# Side-chain replacements in a nanobody against NADH-quinone oxidoreductase subunit E

Target, bacterial NADH-quinone oxidoreductase subunit E: MQRQRPDLPSADKRWKLVNATMRRNGYAEHALIEALHSVQDAFGYLDEEAMTFVADSLDLPLSKVYGVATFYHLFALKPKGRHACVVCTGTACYIKGAGALIEGIEQRFGVAPGETTADKALSVMSARCVGACGLAPAVVLDGTVIGKLGTEQLVARLEQEIAE

Starting nanobody (binder), numbered sequentially along the chain: QVQLQESGGGLVQAGGSLRLSCAASGRDISLDIMGWYRQAPGKERELVATILSYGRTYYADSVRGRFTIARDNAKNTVYLQMNSLNPEDTAVYYCNAARFDFRSGTGYEYWGQGTQVTVSS

Modelled complex:
Amino acid sequence: MQRQRPDLPSADKRWKLVNATMRRNGYAEHALIEALHSVQDAFGYLDEEAMTFVADSLDLPLSKVYGVATFYHLFALKPKGRHACVVCTGTACYIKGAGALIEGIEQRFGVAPGETTADKALSVMSARCVGACGLAPAVVLDGTVIGKLGTEQLVARLEQEIAE
Amino acid sequence: QVQLQESGGGLVQAGGSLRLSCAASGRDISLDIMGWYRQAPGKERELVATILSYGRTYYADSVRGRFTIARDNAKNTVYLQMNSLNPEDTAVYYCNAARFDFRSGTGYEYWGQGTQVTVSS
Repeated sequence: MQRQRPDLPSADKRWKLVNATMRRNGYAEHALIEALHSVQDAFGYLDEEAMTFVADSLDLPLSKVYGVATFYHLFALKPKGRHACVVCTGTACYIKGAGALIEGIEQRFGVAPGETTADKALSVMSARCVGACGLAPAVVLDGTVIGKLGTEQLVARLEQEIAE
Repeated sequence: QVQLQESGGGLVQAGGSLRLSCAASGRDISLDIMGWYRQAPGKERELVATILSYGRTYYADSVRGRFTIARDNAKNTVYLQMNSLNPEDTAVYYCNAARFDFRSGTGYEYWGQGTQVTVSS
């Protein structure tokens, strides 16, 4: 009897992208690095739930998945800020102004993607695919996809979240 | 003794191209994840490009579409083709070889000494 793979954690299309990467590699142990990169591409960093899903899918101990995630410099683990804003930098989002969102965040909060404000209120990340077709330019704020944002709208929203 | 030796750096005008090489000795890098990193004056070292043992590649957003990482396992060498260079690409470029060992739970990591790339306007 074959081992059952876990169900996708939700209907969020990002899970399908991560699963497709593992499937393409036969759900084998050697798929781990590509799977983790697909997580980072989709989520902006190595989200704990996503690493758990990868560990379960590849039948690996979560501790070994964390070992790989912390060892390789190409991976970013969970941001230290109370709030996380992941800006989509995929082709559609760049065409529709993701660069301006990044510049606006940097001017207002003093942080570029990969950085966290000194008071640890906000971490900013970038991702190549957030699973939000048709919502460009999109960000993921604390796990929630928000699309079709102007720079001023995004900055105001981030100021509101940080104040709470 | 494992050594990574970078070469191919130098002075180039903006818009130009350079090809960096990283020759490894003392270790077969065919199973390693290889990478190029760079460090500009006063800044922290940053990842530029990574290539997996299978040939899959990953790039920093700042260099995507302009830089290409490649490996030649027969020559035990990794390359970084850098096109459309601009002054912000000025840095010391470092080669990295790394592999996580699942059985020990630890990893092996080696760095080169670096090669200077200077892009003038």

All structures and effects described here are computational predictions, untested by experiment.

## Candidate 1

Replacing binder leucine 52 with tyrosine, tyrosine 54 with aspartate and tyrosine 58 with arginine, all in CDR2, leaves predicted affinity essentially unchanged. Tyr52 and Arg58 hydrogen-bond to target His37, and Arg58 forms a salt bridge with target Asp41. Losses may offset these gains: Asp54 makes no lasting contact, binder Thr50 leaves target Leu74, and binder Phe102 loses its backbone hydrogen bond to target Lys64. The starting design remains the parent sequence.

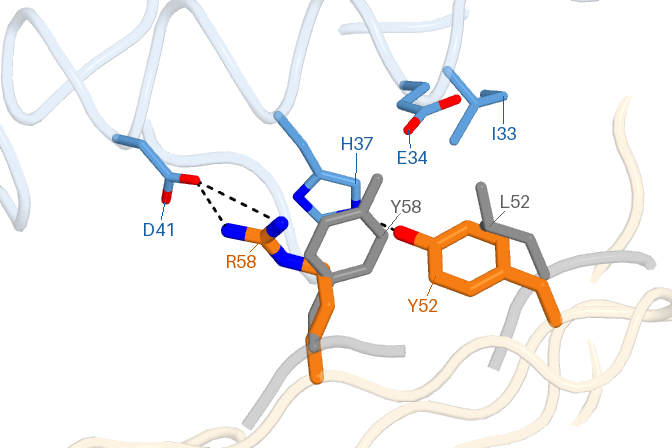
Tyrosine 58 to arginine and leucine 52 to tyrosine near target Ile33, Glu34, His37 and Asp41, with old side chains gray, new ones orange and target residues blue. The close-ups each come from a single predicted structure, whose polar contacts are dashed; the description keeps to bonds found in a majority of the models.

## Candidate 2

With binder leucine 31 changed to glutamine in CDR1, predicted affinity holds steady. Neither side chain engages the target consistently, although binder Phe102 loses contact with target Leu32. The replacement is not kept.

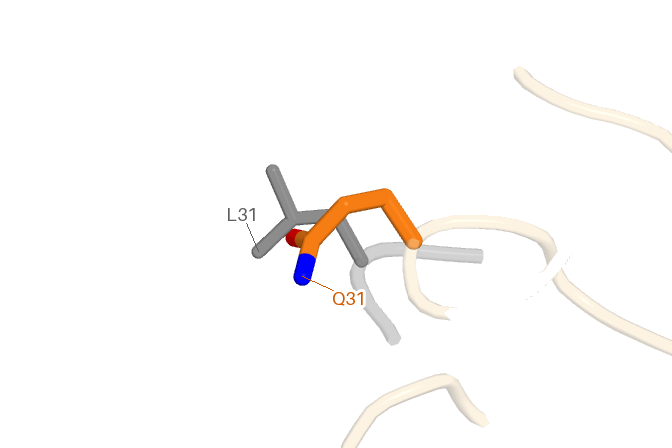
Leucine 31 to glutamine, with no target residue near enough to draw.

## Candidate 3

Changing binder glycine 107 to proline in CDR3 decreases predicted affinity. Glycine only grazes target Phe71, and the variant has no reliably modelled binding position. Proline may restrict a backbone that needs glycine's freedom. The parent sequence stands.

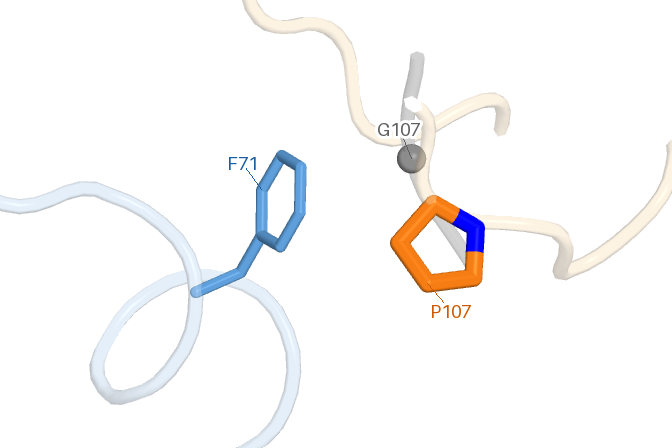
Glycine 107 to proline beside target Phe71.

## Candidate 4

The replacement of binder tyrosine 108 with leucine in CDR3 has little effect on predicted affinity. Both residues merely brush target Phe71, suggesting that the aromatic ring contributes little. The parent sequence is retained.

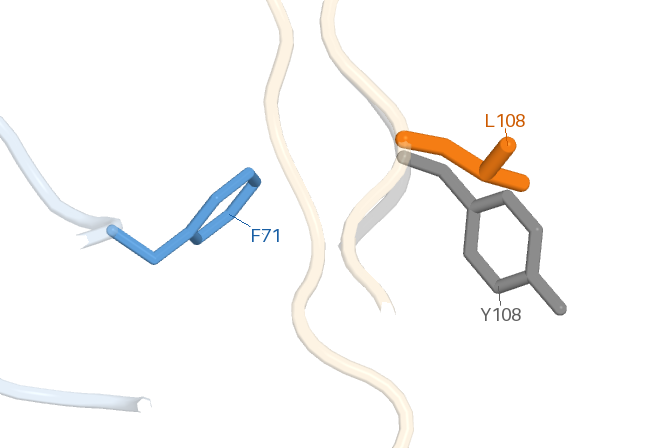
Tyrosine 108 to leucine beside target Phe71.

## Candidate 5

When binder phenylalanine 102 becomes methionine in CDR3, predicted affinity rises. Methionine keeps the contacts with target Glu29 and Leu32, gives up Leu60 and Val68, and rests against Lys64 in place of the earlier backbone hydrogen bond. A flexible nonpolar chain may fit this partly charged surface better than a rigid ring. This candidate becomes the parent sequence.

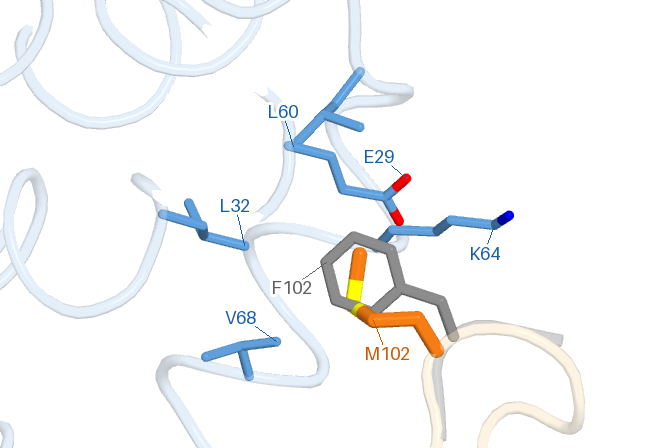
Phenylalanine 102 to methionine among target Glu29, Leu32, Leu60, Lys64 and Val68.

## Candidate 6

Changing binder phenylalanine 100 to isoleucine in CDR3 lowers predicted affinity. Isoleucine preserves packing with target Val68, Phe71 and Tyr72 and the backbone hydrogen bond to Tyr72, but no longer reaches Gly67. Binder Tyr54 also stops packing against target Glu34. A broad ring probably covers the aromatic patch better, and Phe100 stays.

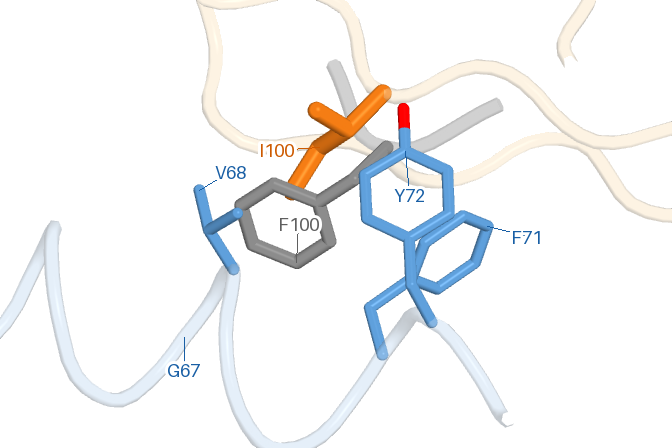
Phenylalanine 100 to isoleucine against target Gly67, Val68, Phe71 and Tyr72.

## Candidate 7

Binder tyrosine 54 changes to serine, tyrosine 58 to arginine and phenylalanine 100 to tryptophan, and predicted affinity increases. Ser54 keeps the hydrogen bond to target Glu34 with less bulk. Arg58 trades contact with target Leu74 for hydrogen bonds to His37, packing with Gln40 and a salt bridge to Asp41. Trp100 reproduces the contacts of phenylalanine.

Binder Arg56 also gains a hydrogen bond to the target Glu34 backbone and loses a potentially repulsive approach to target Arg24. No single replacement can be credited, and all three enter the parent sequence.

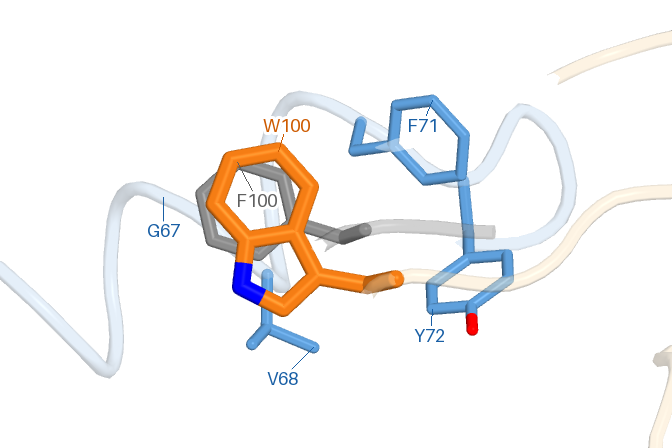
Phenylalanine 100 to tryptophan against target Gly67, Val68, Phe71 and Tyr72.

## Candidate 8

Replacing binder threonine 57 with aspartate, arginine 58 with threonine and tyrosine 108 with methionine decreases predicted affinity. Thr58 touches target His37 but lacks arginine's hydrogen bonds and salt bridge, while positions 57 and 108 stay peripheral. Binder Arg64, in the framework, also loses its hydrogen bonds to target Thr89. These losses or the added negative charge could contribute, and the candidate is dropped.

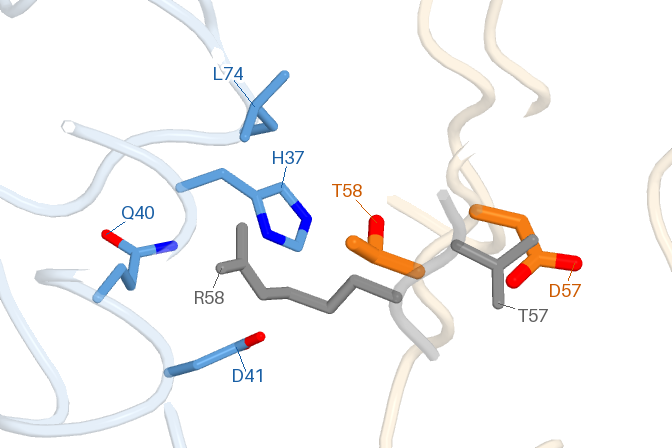
Arginine 58 to threonine and threonine 57 to aspartate near target His37, Gln40, Asp41 and Leu74.

## Candidate 9

With binder asparagine 96 changed to proline, tryptophan 100 to leucine and tyrosine 108 to alanine, predicted affinity falls sharply. No dependable complex emerges, so the new contacts are unknown. Leucine removes the ring that covers target Phe71 and Tyr72, and proline could distort the base of CDR3, where Asn96 has no stable target contact. The parent sequence stands.

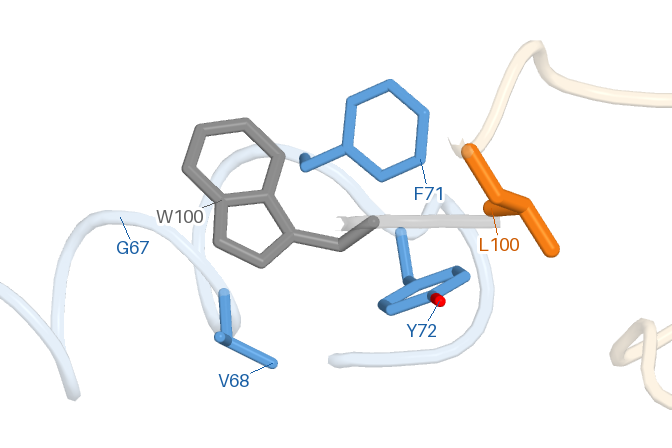
Tryptophan 100 to leucine, overlaid on the parent pose, with target Gly67, Val68, Phe71 and Tyr72.

## Candidate 10

Changing binder threonine 57 to tyrosine, glycine 107 to valine and glutamate 109 to leucine brings a large decrease in predicted affinity. The variant cannot be placed reliably. Leucine cannot reproduce the hydrogen bond from Glu109 to target His73, and valine, like proline, may constrain position 107, but the effects are not separable. None is kept.

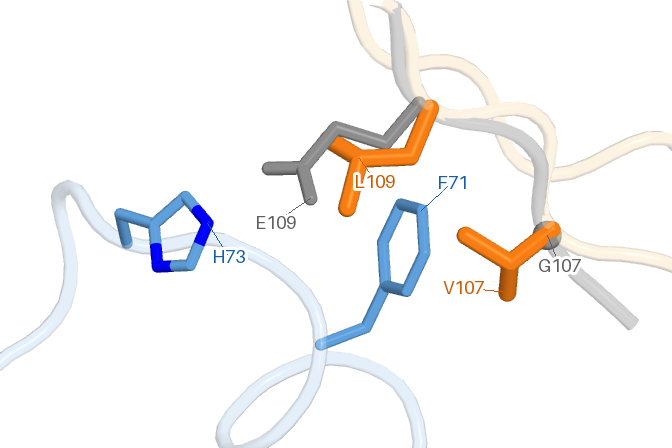
Glutamate 109 to leucine and glycine 107 to valine, overlaid on the parent pose, with target Phe71 and His73.

## Candidate 11

When binder arginine 58 becomes serine, tyrosine 59 tryptophan and tyrosine 108 asparagine, predicted affinity rises. Ser58 barely reaches target His37 and gives up the Asp41 salt bridge, so that bridge appears dispensable and may not explain candidate 8. Unlike Tyr59, Trp59 lies against target Arg128, a plausibly favorable pairing of ring and cation. Asn108 stays peripheral, while binder Arg64 gains contact with target Tyr94 and loses a hydrogen bond to Thr89. The three replacements pass together into the parent sequence.

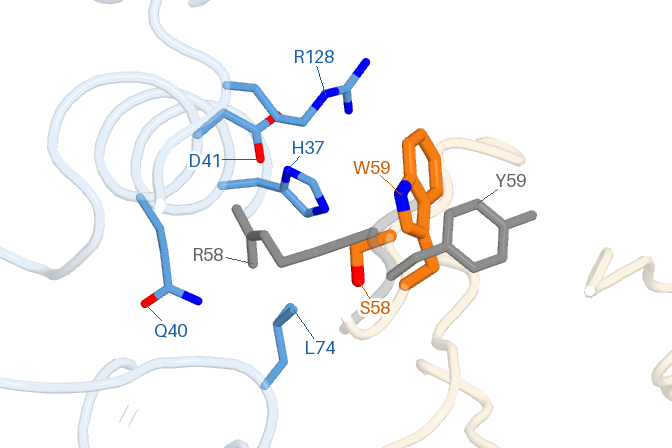
Arginine 58 to serine and tyrosine 59 to tryptophan near target His37, Gln40, Asp41, Leu74 and Arg128.

## Candidate 12

Replacing binder alanine 98 with tryptophan in CDR3 makes predicted affinity fall steeply. Alanine sits against target Phe71 and Tyr72, whereas the variant yields no credible binding position. The space probably cannot hold so large a ring, and Ala98 stays.

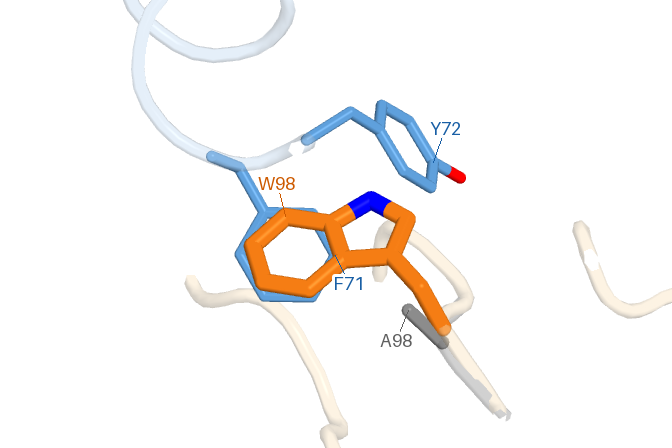
Alanine 98 to tryptophan, overlaid on the parent pose, with target Phe71 and Tyr72.

## Candidate 13

Returning binder tryptophan 100 to phenylalanine leaves predicted affinity about level. Both rings contact target Gly67, Val68, Phe71 and Tyr72, with the same backbone hydrogen bond. This suggests that the gain in candidate 7 comes mainly from its CDR2 replacements. The parent sequence keeps Trp100.

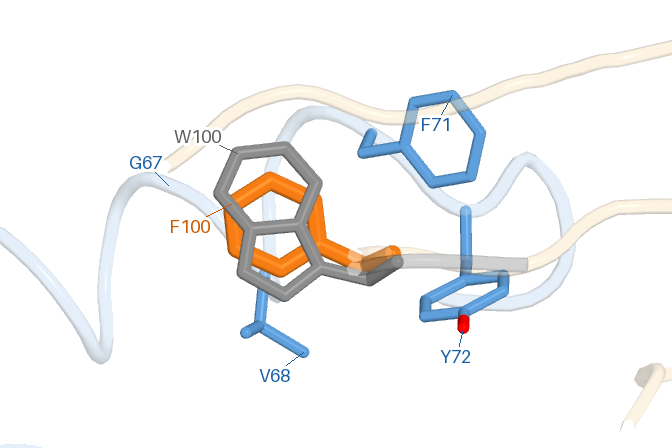
Tryptophan 100 to phenylalanine against target Gly67, Val68, Phe71 and Tyr72.

## Candidate 14

Binder arginine 99 changes to glutamate, tryptophan 100 to leucine and methionine 102 to tyrosine, and predicted affinity decreases greatly. The modelled placement is too uncertain to assign contacts. The set reverses a charge at the interface edge, removes the ring at 100 and puts a ring back at 102, any of which may contribute. The candidate is discarded.

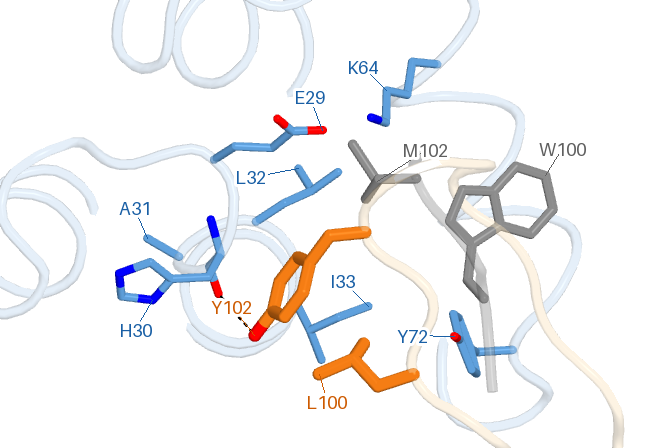
Methionine 102 to tyrosine and tryptophan 100 to leucine, with target residues including Glu29, Leu32, Lys64 and Tyr72.

## Candidate 15

With binder arginine 56 changed to glutamine, asparagine 108 to lysine and glutamate 109 to tyrosine, predicted affinity falls. Arg56 forms salt bridges with target Glu34 and Asp41 and hydrogen-bonds to His37 and Ser38, whereas neutral Gln56 keeps only the His37 bond. Tyr109 hydrogen-bonds to the target backbone at Phe71 and His73, but binder Trp111 loses contact with His73. Lys108 stays peripheral. The lost charge pairing is a likely cause, and the parent sequence is retained.

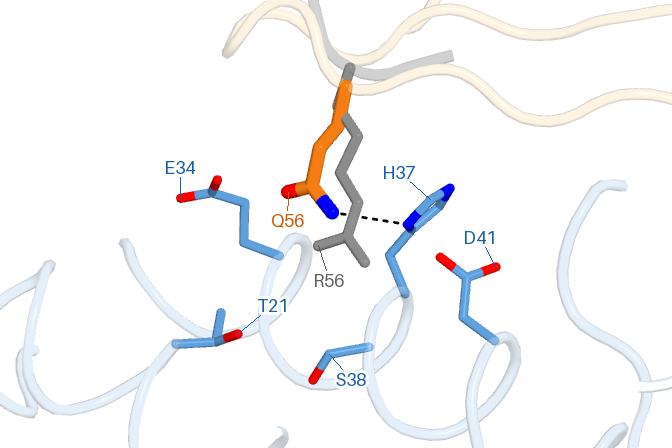
Arginine 56 to glutamine near target Glu34, His37, Ser38 and Asp41.

## Candidate 16

Changing binder leucine 52 to tryptophan, arginine 56 to tyrosine and asparagine 108 to threonine decreases predicted affinity. Trp52 adds contact with target Glu34 and Thr108 remains marginal, but Tyr56 engages only target His37. Binder Ser54 loses its hydrogen bond to Glu34, and binder Ile33 separates from target Ile33. Extra bulk apparently does not make up for the salt bridges, and the parent sequence stands.

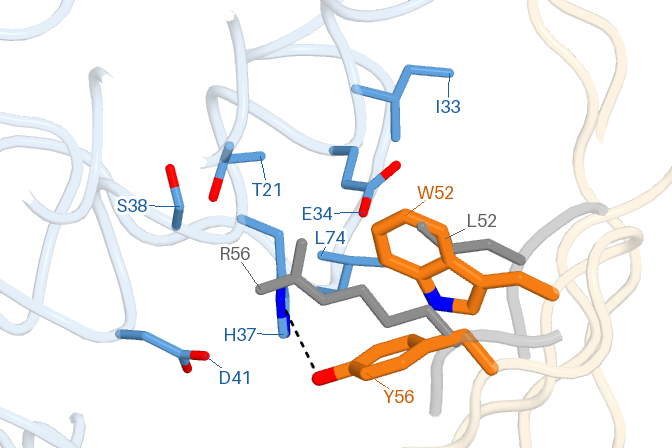
Arginine 56 to tyrosine and leucine 52 to tryptophan near target Ile33, Glu34, His37, Ser38 and Asp41.

## Candidate 17

When binder threonine 50 becomes glutamate in CDR2, predicted affinity falls markedly. Glu50 keeps contact with target Leu74 and adds a hydrogen bond to His37, while binder Arg56 stops packing against target Ser38. Burying a charge beside nonpolar Leu74 probably costs more than the new bond returns. Thr50 is retained.

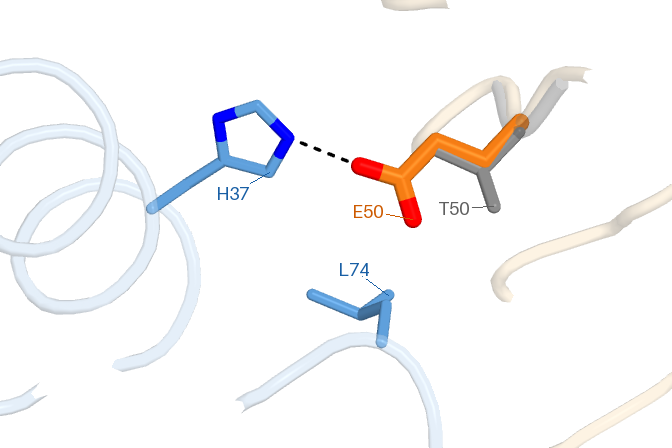
Threonine 50 to glutamate near target His37 and Leu74.

## Final design and target preferences

Candidate 11 is the best design, with a confidently modelled interface and much higher predicted affinity than the start. It carries Ser54, Ser58, Trp59, Trp100, Met102 and Asn108.

Final sequence: QVQLQESGGGLVQAGGSLRLSCAASGRDISLDIMGWYRQAPGKERELVATILSSGRTSWADSVRGRFTIARDNAKNTVYLQMNSLNPEDTAVYYCNAARWDMRSGTGNEYWGQGTQVTVSS

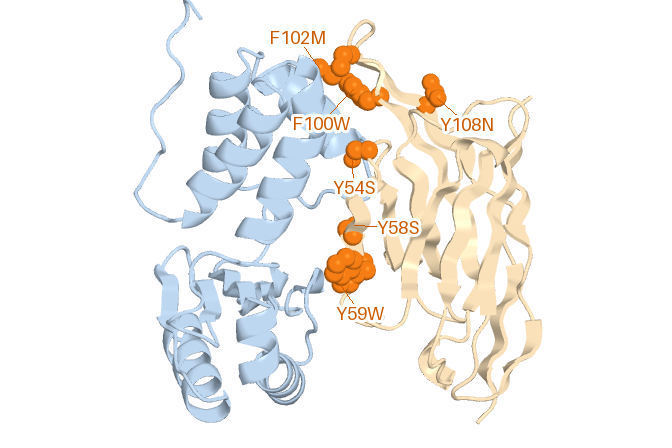
The final complex, with the target pale blue, the binder pale orange and side chains that differ from the start as orange spheres.

At the target's Phe71 and Tyr72 patch, the predictions favor a small residue at binder position 98 and phenylalanine or tryptophan at 100. Methionine is preferred at 102, against target Glu29, Leu32 and Lys64. Target His73 is held by binder Tyr37, Glu109 and Trp111, and target Leu74 by binder Leu47 and Thr50.

Near target Glu34 and Asp41, the predictions favor a positive arginine at binder position 56. Serine at 54 and 58 and tryptophan at 59, against target Arg128, also do well, although all of this evidence comes from combined replacements. Binder positions 31 and 108 appear tolerant.

The predictions disfavor bulk at 98, a negative charge at 50, branched aliphatic residues at 100, neutral residues at 56 and the loss of glycine at 107.